Client: My target is a bacterial HTH arsR-type domain-containing protein. What site does my minibinder address?

Target: MITDSEMDGVFQALAHATRREILDHLRDEPGIPVGQLAKKFDVSRIAVMAHLSVLERANLIVSEKDGRTRKLYLNAVPIQQIHQRWTDSFSEHFASRVTTLKQAAEQAAKQGE

Starting design: SDEDEEAIEELIEALRAAKKAGGSGAARKIINKMEDDFDEMAEQFEKKVEKRVKDSGGSDDAVAIMVEFVKIVVKRLREEFSKMLEAVEKAINQ

Computed backbone of the complex, before any changes:
């Protein structure tokens, strides 16, 4: 299960418009070479590489060396893990409330008889 | 899951009994309470998640992204909950 520290790191990595645009490109063009990706942005190649390092540290991208080329892929696993953790946490909280409401329905049935 | 299906069936049976004893109004009142409780808990859950990121030193931008994401998750859960309540209501009226 994703830890609090890992989850915080994901949101901090997403807190930059350029990094979100990078992830959008990786969704649309899986395996895009770093050089080709960098050409899509109006910032220096060095700035793009710094953004990629932040995303990689947050485990939001995976890179694969293919000869002299570095190919990039979106890694959705941390986002999926956050979604699952929050879904599980909310559902557990709500299940106890449903039990209480079920008991109220049972009490209402008894009183009407 | 199998446990969720059993819980839903138990809820349906309890609501059918309430409807038989106190009419459709009694069952409707309990269903409305379930909706209100879901919405209240969803709001409290969102505040809890926001507080935790703020307490961990998250930037305003990180907090904003996290708040947006948790709202998407809660919205999805609310849609699934509404579909479940529609199915429950149909089942108690058969």
């Amino acid at each position: 299960m994703i830890t609090d520290s890992e989850m915080d790191g994901v949101f901090q990595a997403l807190a930059h418009a350029t990094r979100r645009e990078i992830l959008d490109h990786l969704r649309d063009e899986p395996g895009i070479p770093v050089g080709q990706l960098a050409k899509k942005f109006d910032v220096s190649r060095i700035a793009v590489m710094a953004h990629l390092s932040v995303l990689e540290r947050a485990n939001l991208i995976v890179s694969e060396k293919d000869g002299r080329t570095r190919k990039l892929y979106l890694n959705a696993v941390p986002i999926q893990q956050i979604h699952q953790r929050w879904t599980d946490s909310f559902s557990e909280h709500f299940a106890s409330r449903v039990t209480t409401l079920k008991q109220a329905a049972e009490q209402a049935a008894k009183q009407g008889e | 899951s199998d446990e969720d299906e059993e819980a839903i069936e138990e809820l349906i049976e309890a609501l059918r009994a309430a409807k038989k004893a106190g009419g459709s109004g009694a069952a409707r009142k309990i269903i409305n309470k379930m909706e209100d409780d879901f919405d209240e808990m969803a709001e409290q859950f969102e505040k809890k998640v926001e507080k935790r990121v703020k307490d961990s030193g998250g930037s305003d931008d990180a907090v904003a992204i996290m708040v947006e994401f948790v709202k998407i998750v809660v919205k999805r859960l609310r849609e699934e909950f509404s579909k479940m309540l529609e199915a429950v209501e149909k089942a108690i009226n058969q």

Consultant: A largely helical surface, with the target's Phe11, Trp86, Phe90 and Phe94 forming an aromatic stretch, met by the binder's three helices. Every structure here is computed, and every binding outcome is judged from those models rather than measured.

Client: Each variant builds on the best design so far. What is your estimate: does K48L strengthen, weaken or preserve binding?

Consultant: Weakens, by this estimate. The binder's Lys48, on helix 2, only grazes the target's His93, yet with leucine the complex cannot be modelled reliably. So faint a contact doesn't explain the loss. Lys48 stays.

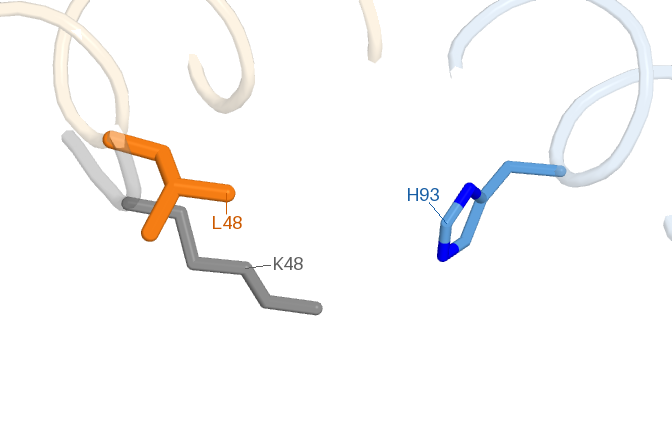
K48L beside the target's His93, with the old side chain gray, the new one orange and target residues blue. Throughout, dashed lines are the polar contacts of just the one model drawn; the description keeps to bonds found in a majority of the models.

Client: Suppose L11R is introduced. What happens to binding?

Consultant: Predicted binding decreases. The binder's Leu11, on helix 1, brushes the target's Lys102, and the arginine variant has no dependable placement. A positive charge near that lysine may be unwelcome, so leucine remains.

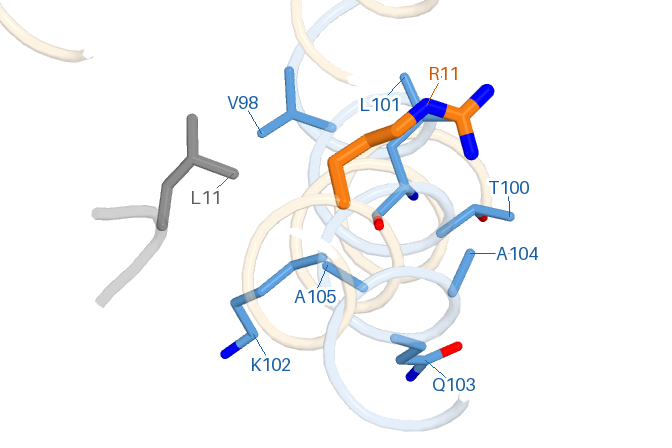
L11R laid onto the earlier design's pose, near the target's Val98, Leu101, Lys102 and Ala105.

Client: Is L77Y a neutral change for binding?

Consultant: No, it's predicted to be highly detrimental. The binder's Leu77, on helix 3, rests against the target's Thr87 and Phe90. Tyrosine leaves the binding geometry uncertain, perhaps because its rigid ring and hydroxyl cannot fit there. The substitution is dropped.

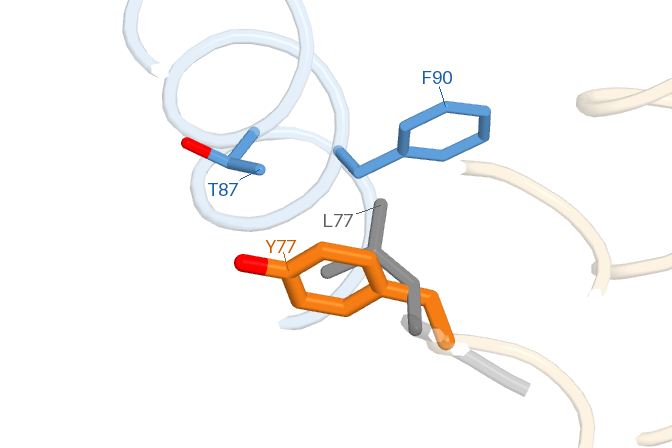
L77Y with the target's Thr87 and Phe90.

Client: Describe the change in predicted affinity from I30F.

Consultant: Predicted affinity rises sharply. On binder helix 2, Ile30 meets the target's Ala105, whereas Phe30 spans Leu101, Ala104, Ala105 and Ala108. The binder's Ala14 also gains contact with the target's Glu106. Those small target alanines probably leave a shallow nonpolar patch that a broad ring covers well. This becomes the best design so far.

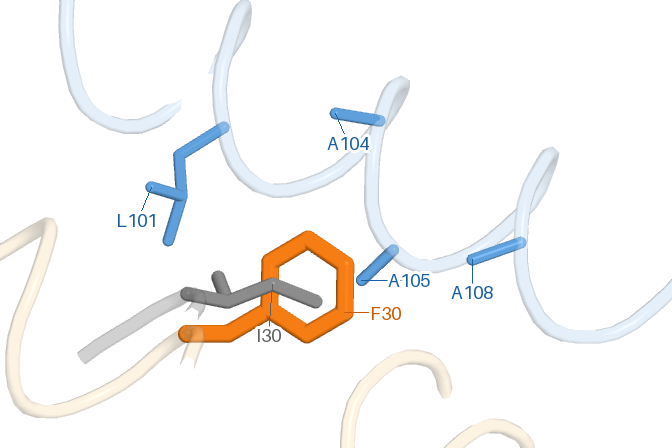
I30F with the target's Leu101, Ala104, Ala105 and Ala108.

Client: True or false: with L77I, the binder no longer binds as well as the best design so far.

Consultant: True, it's predicted to bind less well. Isoleucine still reaches the target's Thr87 and Phe90, but the binder's Arg76 loses a hydrogen bond to the target's His83. Branching closer to the backbone may shift the local packing. Leu77 is retained.

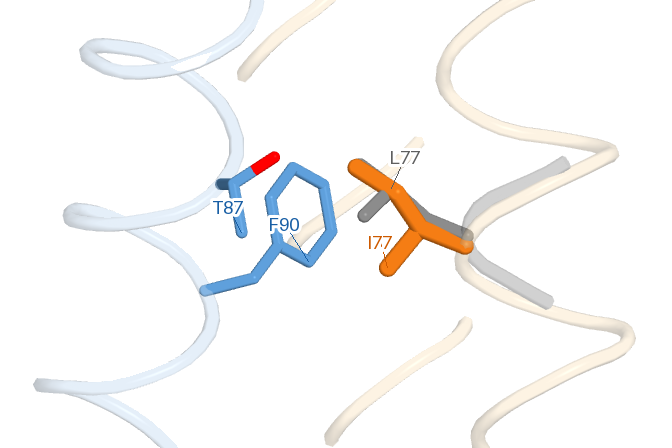
L77I near the target's Thr87 and Phe90, with the old binder laid onto the new pose.

Client: Would you estimate that L15V/I65F strengthens, weakens or preserves binding?

Consultant: Weakens it greatly, by this prediction. On binder helix 1, Val15 loses leucine's faint contact with the target's Ala105. On helix 3, Phe65 keeps the target's Leu14 and Arg20 but loses Phe11.

Other contacts shift too. The binder's Glu13 gains a salt bridge to the target's Lys102, and its Ala17 meets Ala105 and Glu106, while binder residues Ala14, Ala21 and Phe30 lose the target's Glu106, Gly112 and Ala104, respectively. Neither substitution can be blamed alone, and neither is kept.

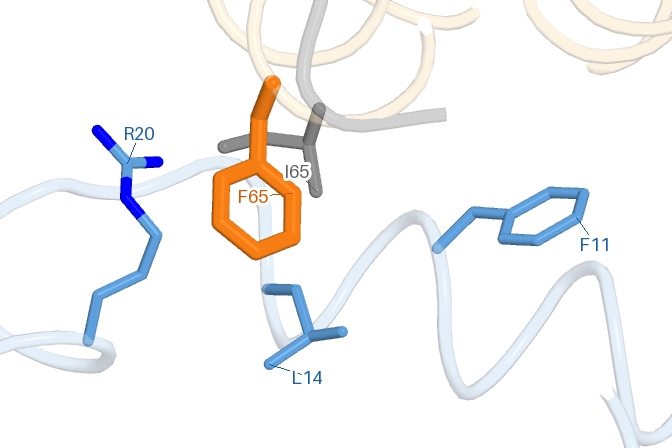
I65F with the target's Phe11, Leu14 and Arg20.

Client: If L77V goes in, what happens to binding?

Consultant: Predicted binding decreases steeply. Valine holds the target's Phe90 but no longer reaches Thr87. The binder also loses Glu40's salt bridge to the target's Arg97 and Arg76's hydrogen bond to His83. With tyrosine and isoleucine also faring worse, this spot seems to need leucine's particular reach and shape, so leucine stays.

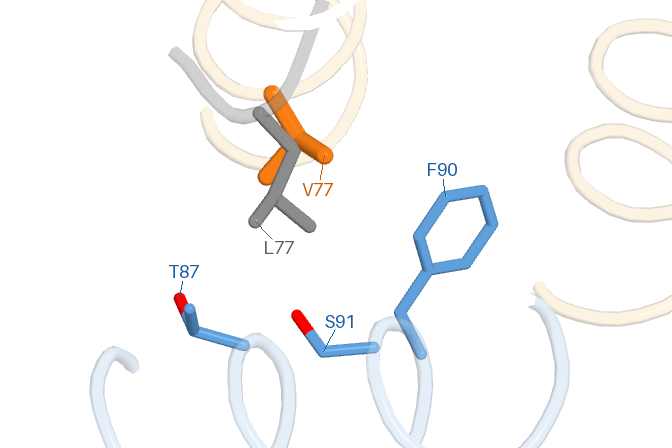
L77V with the target's Thr87, Phe90 and Ser91.

Client: Is M41L/I65L neutral as far as binding goes?

Consultant: No, it's predicted to be beneficial. On binder helix 2, Leu41 keeps methionine's contacts with the target's Phe90, His93 and Phe94, though not Arg97. The binder's Leu65 stays on the target's Leu14 and trades Phe11 and Arg20 for Ala15. Leucine is less flexible than methionine and may settle more readily against the aromatic rings, but the contacts don't clearly explain the gain or show which substitution supplies it. Both carry forward.

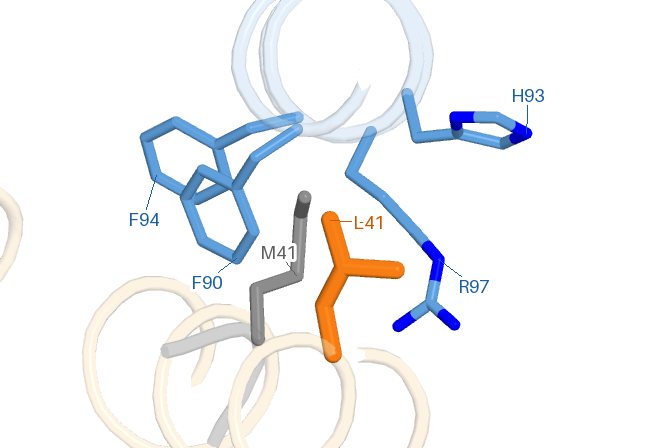
M41L with the target's Phe90, His93, Phe94 and Arg97.

Client: How does predicted affinity change with V73M?

Consultant: Predicted affinity falls. The binder's Val73, on helix 3, sits against the target's His83 and Trp86. Methionine keeps Trp86 but exchanges His83 for Thr87, suggesting that a compact side chain fits here better than a long, flexible one. Val73 remains.

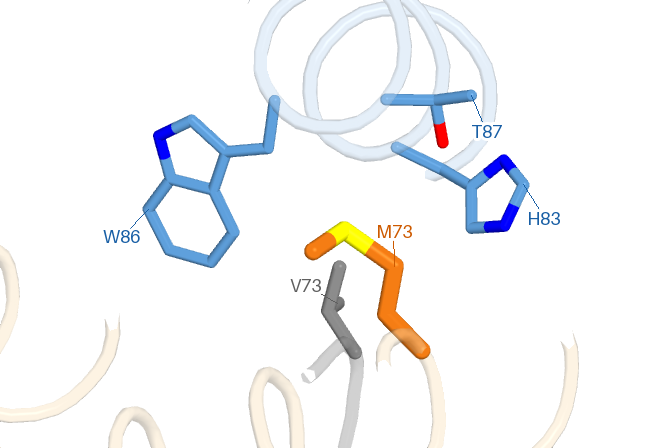
V73M with the target's His83, Trp86 and Thr87.

Client: True or false: F45Y/F69N binds less well than the best design so far.

Consultant: True, far less well in the prediction. The binder's Phe45, on helix 2, lies against the target's Trp86 and Phe90, while its Phe69, on helix 3, contacts Phe11, Ile82, His83 and Trp86. The variant yields no trustworthy arrangement. Small, polar asparagine could leave a gap in this hydrophobic cluster, though tyrosine's hydroxyl may also contribute. Both phenylalanines stay.

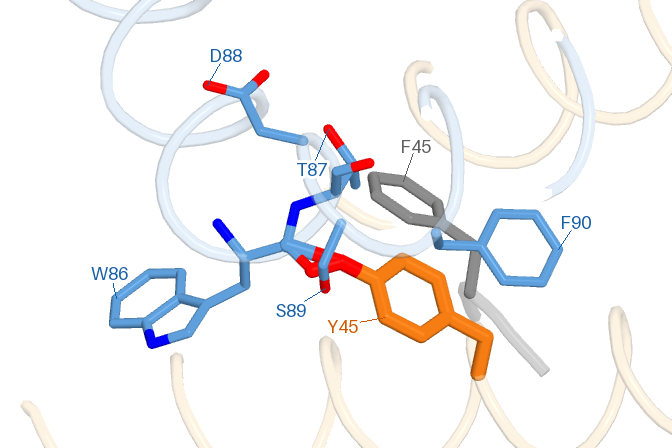
F45Y near the target's Trp86, Ser89 and Phe90.

Client: What is your estimate for D37F: stronger, weaker or preserved binding?

Consultant: Much weaker, as computed. The binder's Asp37, on helix 2, lies against the target's Arg97 and forms a salt bridge with it. With phenylalanine, the model cannot place the binder with confidence. Losing the charge pair is a likely cause, and Asp37 is kept.

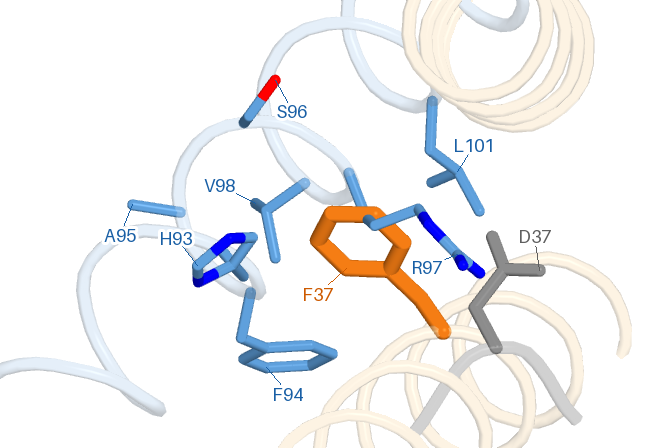
D37F laid onto the earlier design's pose, near the target's Phe94, Arg97 and Leu101.

Client: Say L11Q/D61I is introduced. What happens to binding?

Consultant: Expected binding decreases markedly. The binder's Leu11 lightly touches the target's Val98, Leu101 and Lys102, and its Asp61, on helix 3, skims Ala15. No reliable complex emerges for the variant. Glutamine, like arginine, may be too polar for position 11, but its effect cannot be separated from that of D61I. Both are discarded.

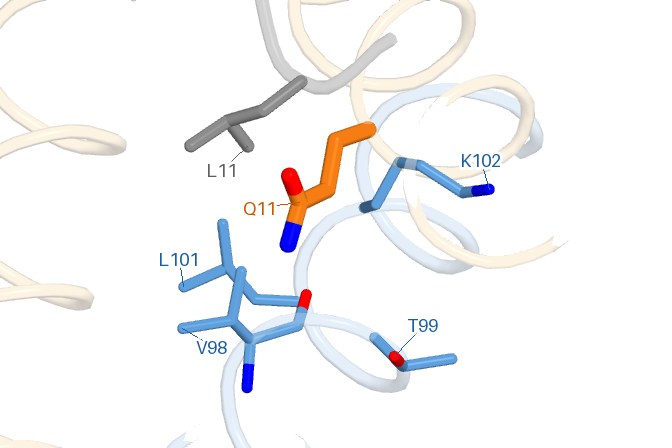
L11Q laid onto the earlier design's pose, near the target's Val98, Leu101 and Lys102.

Client: Is A21Y/G58E a neutral change?

Consultant: No, it's strongly detrimental in the model. The binder's Ala21, on helix 1, nestles against the target's Ala109 and Gly112, and its loop residue Gly58 just reaches Gln12. The variant's placement is unresolved. Tyrosine might crowd the close approach between helices, or glutamate might put a charge where it is unsuitable. Neither carries forward.

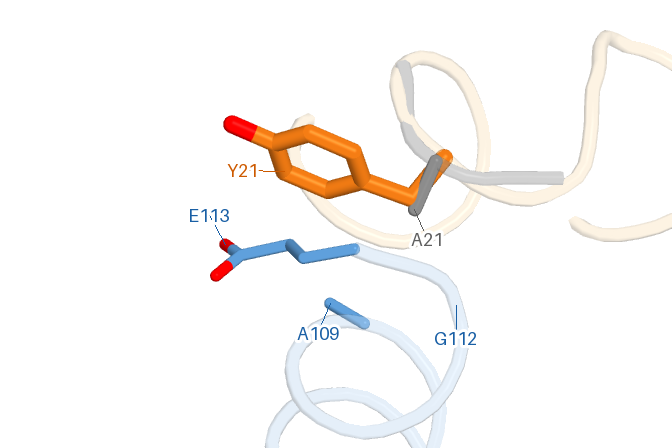
A21Y laid onto the earlier design's pose, near the target's Ala109, Gly112 and Glu113.

Client: Describe what L11F/A17D does to predicted affinity.

Consultant: Predicted affinity falls a long way. The binder's Phe11 presses more fully on the target's Val98 and Leu101 than leucine does, while position 17, also on helix 1, moves its marginal contact from Ala109 to Ala105. However, the binder's Ala14 loses the target's Glu106, and its Glu40 loses the bridge to Arg97. Either ring bulk or the new charge might displace the helices. The pair is dropped.

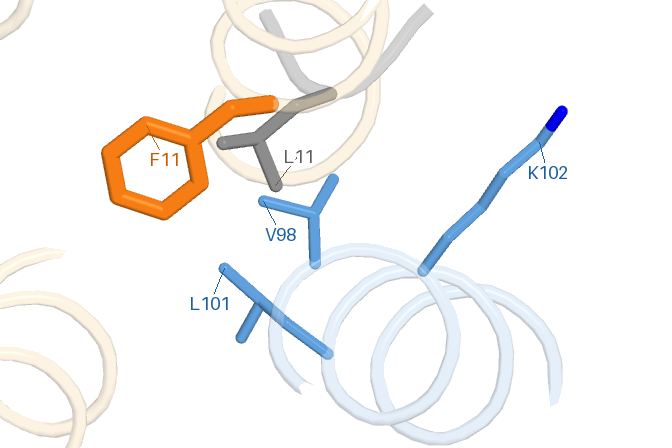
L11F with the target's Val98, Leu101 and Lys102.

Client: True or false: with E40Q/A62G, binding falls short of the best design so far.

Consultant: True, by a wide predicted margin. On binder helix 2, Gln40 makes a hydrogen bond to the target's Arg97 in place of glutamate's salt bridge. On helix 3, Gly62 gives up alanine's packing against the target's Phe11 and Gln12 and merely grazes Ala15, which the binder's Leu65 stops contacting. The missing charge, the missing methyl group and glycine's tendency to loosen helices could each matter. Glu40 and Ala62 stay.

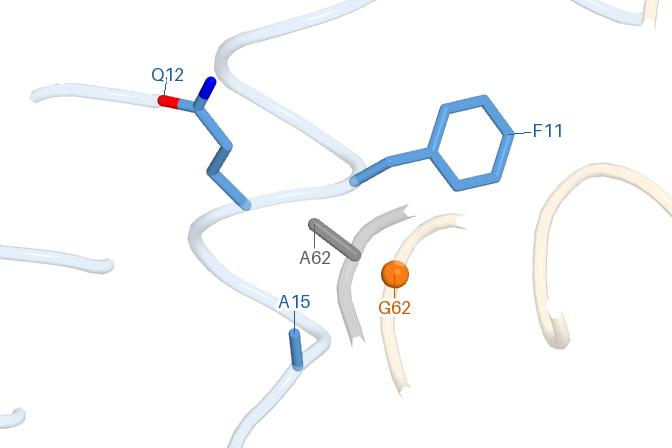
A62G with the target's Phe11, Gln12 and Ala15.

Client: By your estimate, does G58L strengthen, weaken or preserve binding?

Consultant: Strengthens, by this prediction. Where the binder's Gly58 hardly meets the target's Gln12, Leu58 lies against both Asp8 and Gln12. The binder's Ser59 gains a backbone hydrogen bond to Gln12, and its Met66 adds the target's Met7 and Asp8, although its Phe69 loses His83. Leucine plausibly fills space at the interface edge and steadies the loop. It is kept.

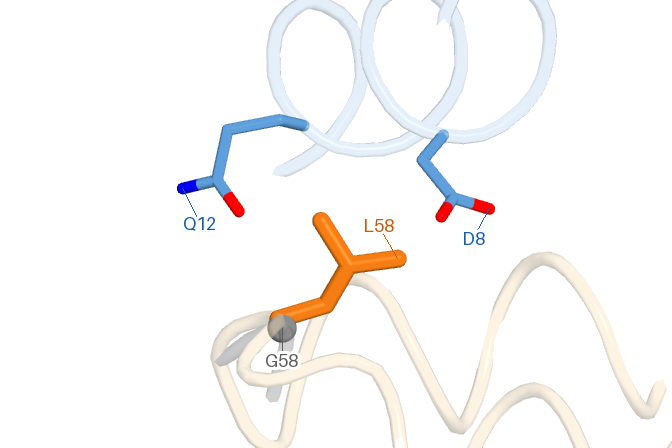
G58L with the target's Asp8 and Gln12.

Client: Which design is best overall?

Consultant: The one carrying I30F/M41L/G58L/I65L. Its predicted binding is far better than the starting design's, and its interface is modelled with confidence. In it, the binder's Leu41 and Leu65 also reach the target's Arg97 and Phe11, respectively.

Final design: SDEDEEAIEELIEALRAAKKAGGSGAARKFINKMEDDFDELAEQFEKKVEKRVKDSGLSDDAVALMVEFVKIVVKRLREEFSKMLEAVEKAINQ

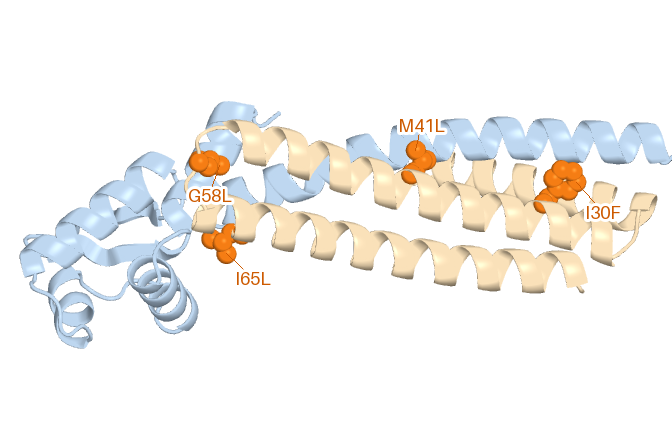
The whole final complex, with the target pale blue, the binder pale orange and side chains that differ from the start as orange spheres.

Client: So what does this target want from a binder?

Consultant: The predictions favor a hydrophobic face over the target's Phe11, Trp86, Phe90 and Phe94, supplied by the binder's Phe38, Leu41, Phe45, Met66, Phe69 and Phe81, with compact valine at 73 and specifically leucine at 77. The clearest gains come toward the ends of that face: an aromatic ring at binder position 30 over the target's alanine-rich patch, and leucine at 58 against its Asp8 and Gln12. Leucines at 41 and 65 are supported only as a pair.

They also favor acidic partners for the target's Arg97, at binder position 37 and probably 40. Alanines at binder positions 21 and 62 look worth keeping, though that evidence comes from paired substitutions. By these predictions, avoid removing those charges, adding polarity to the aromatic cluster, reshaping positions 73 and 77, or assuming that lightly contacting binder residues such as Leu11 and Lys48 are free to change.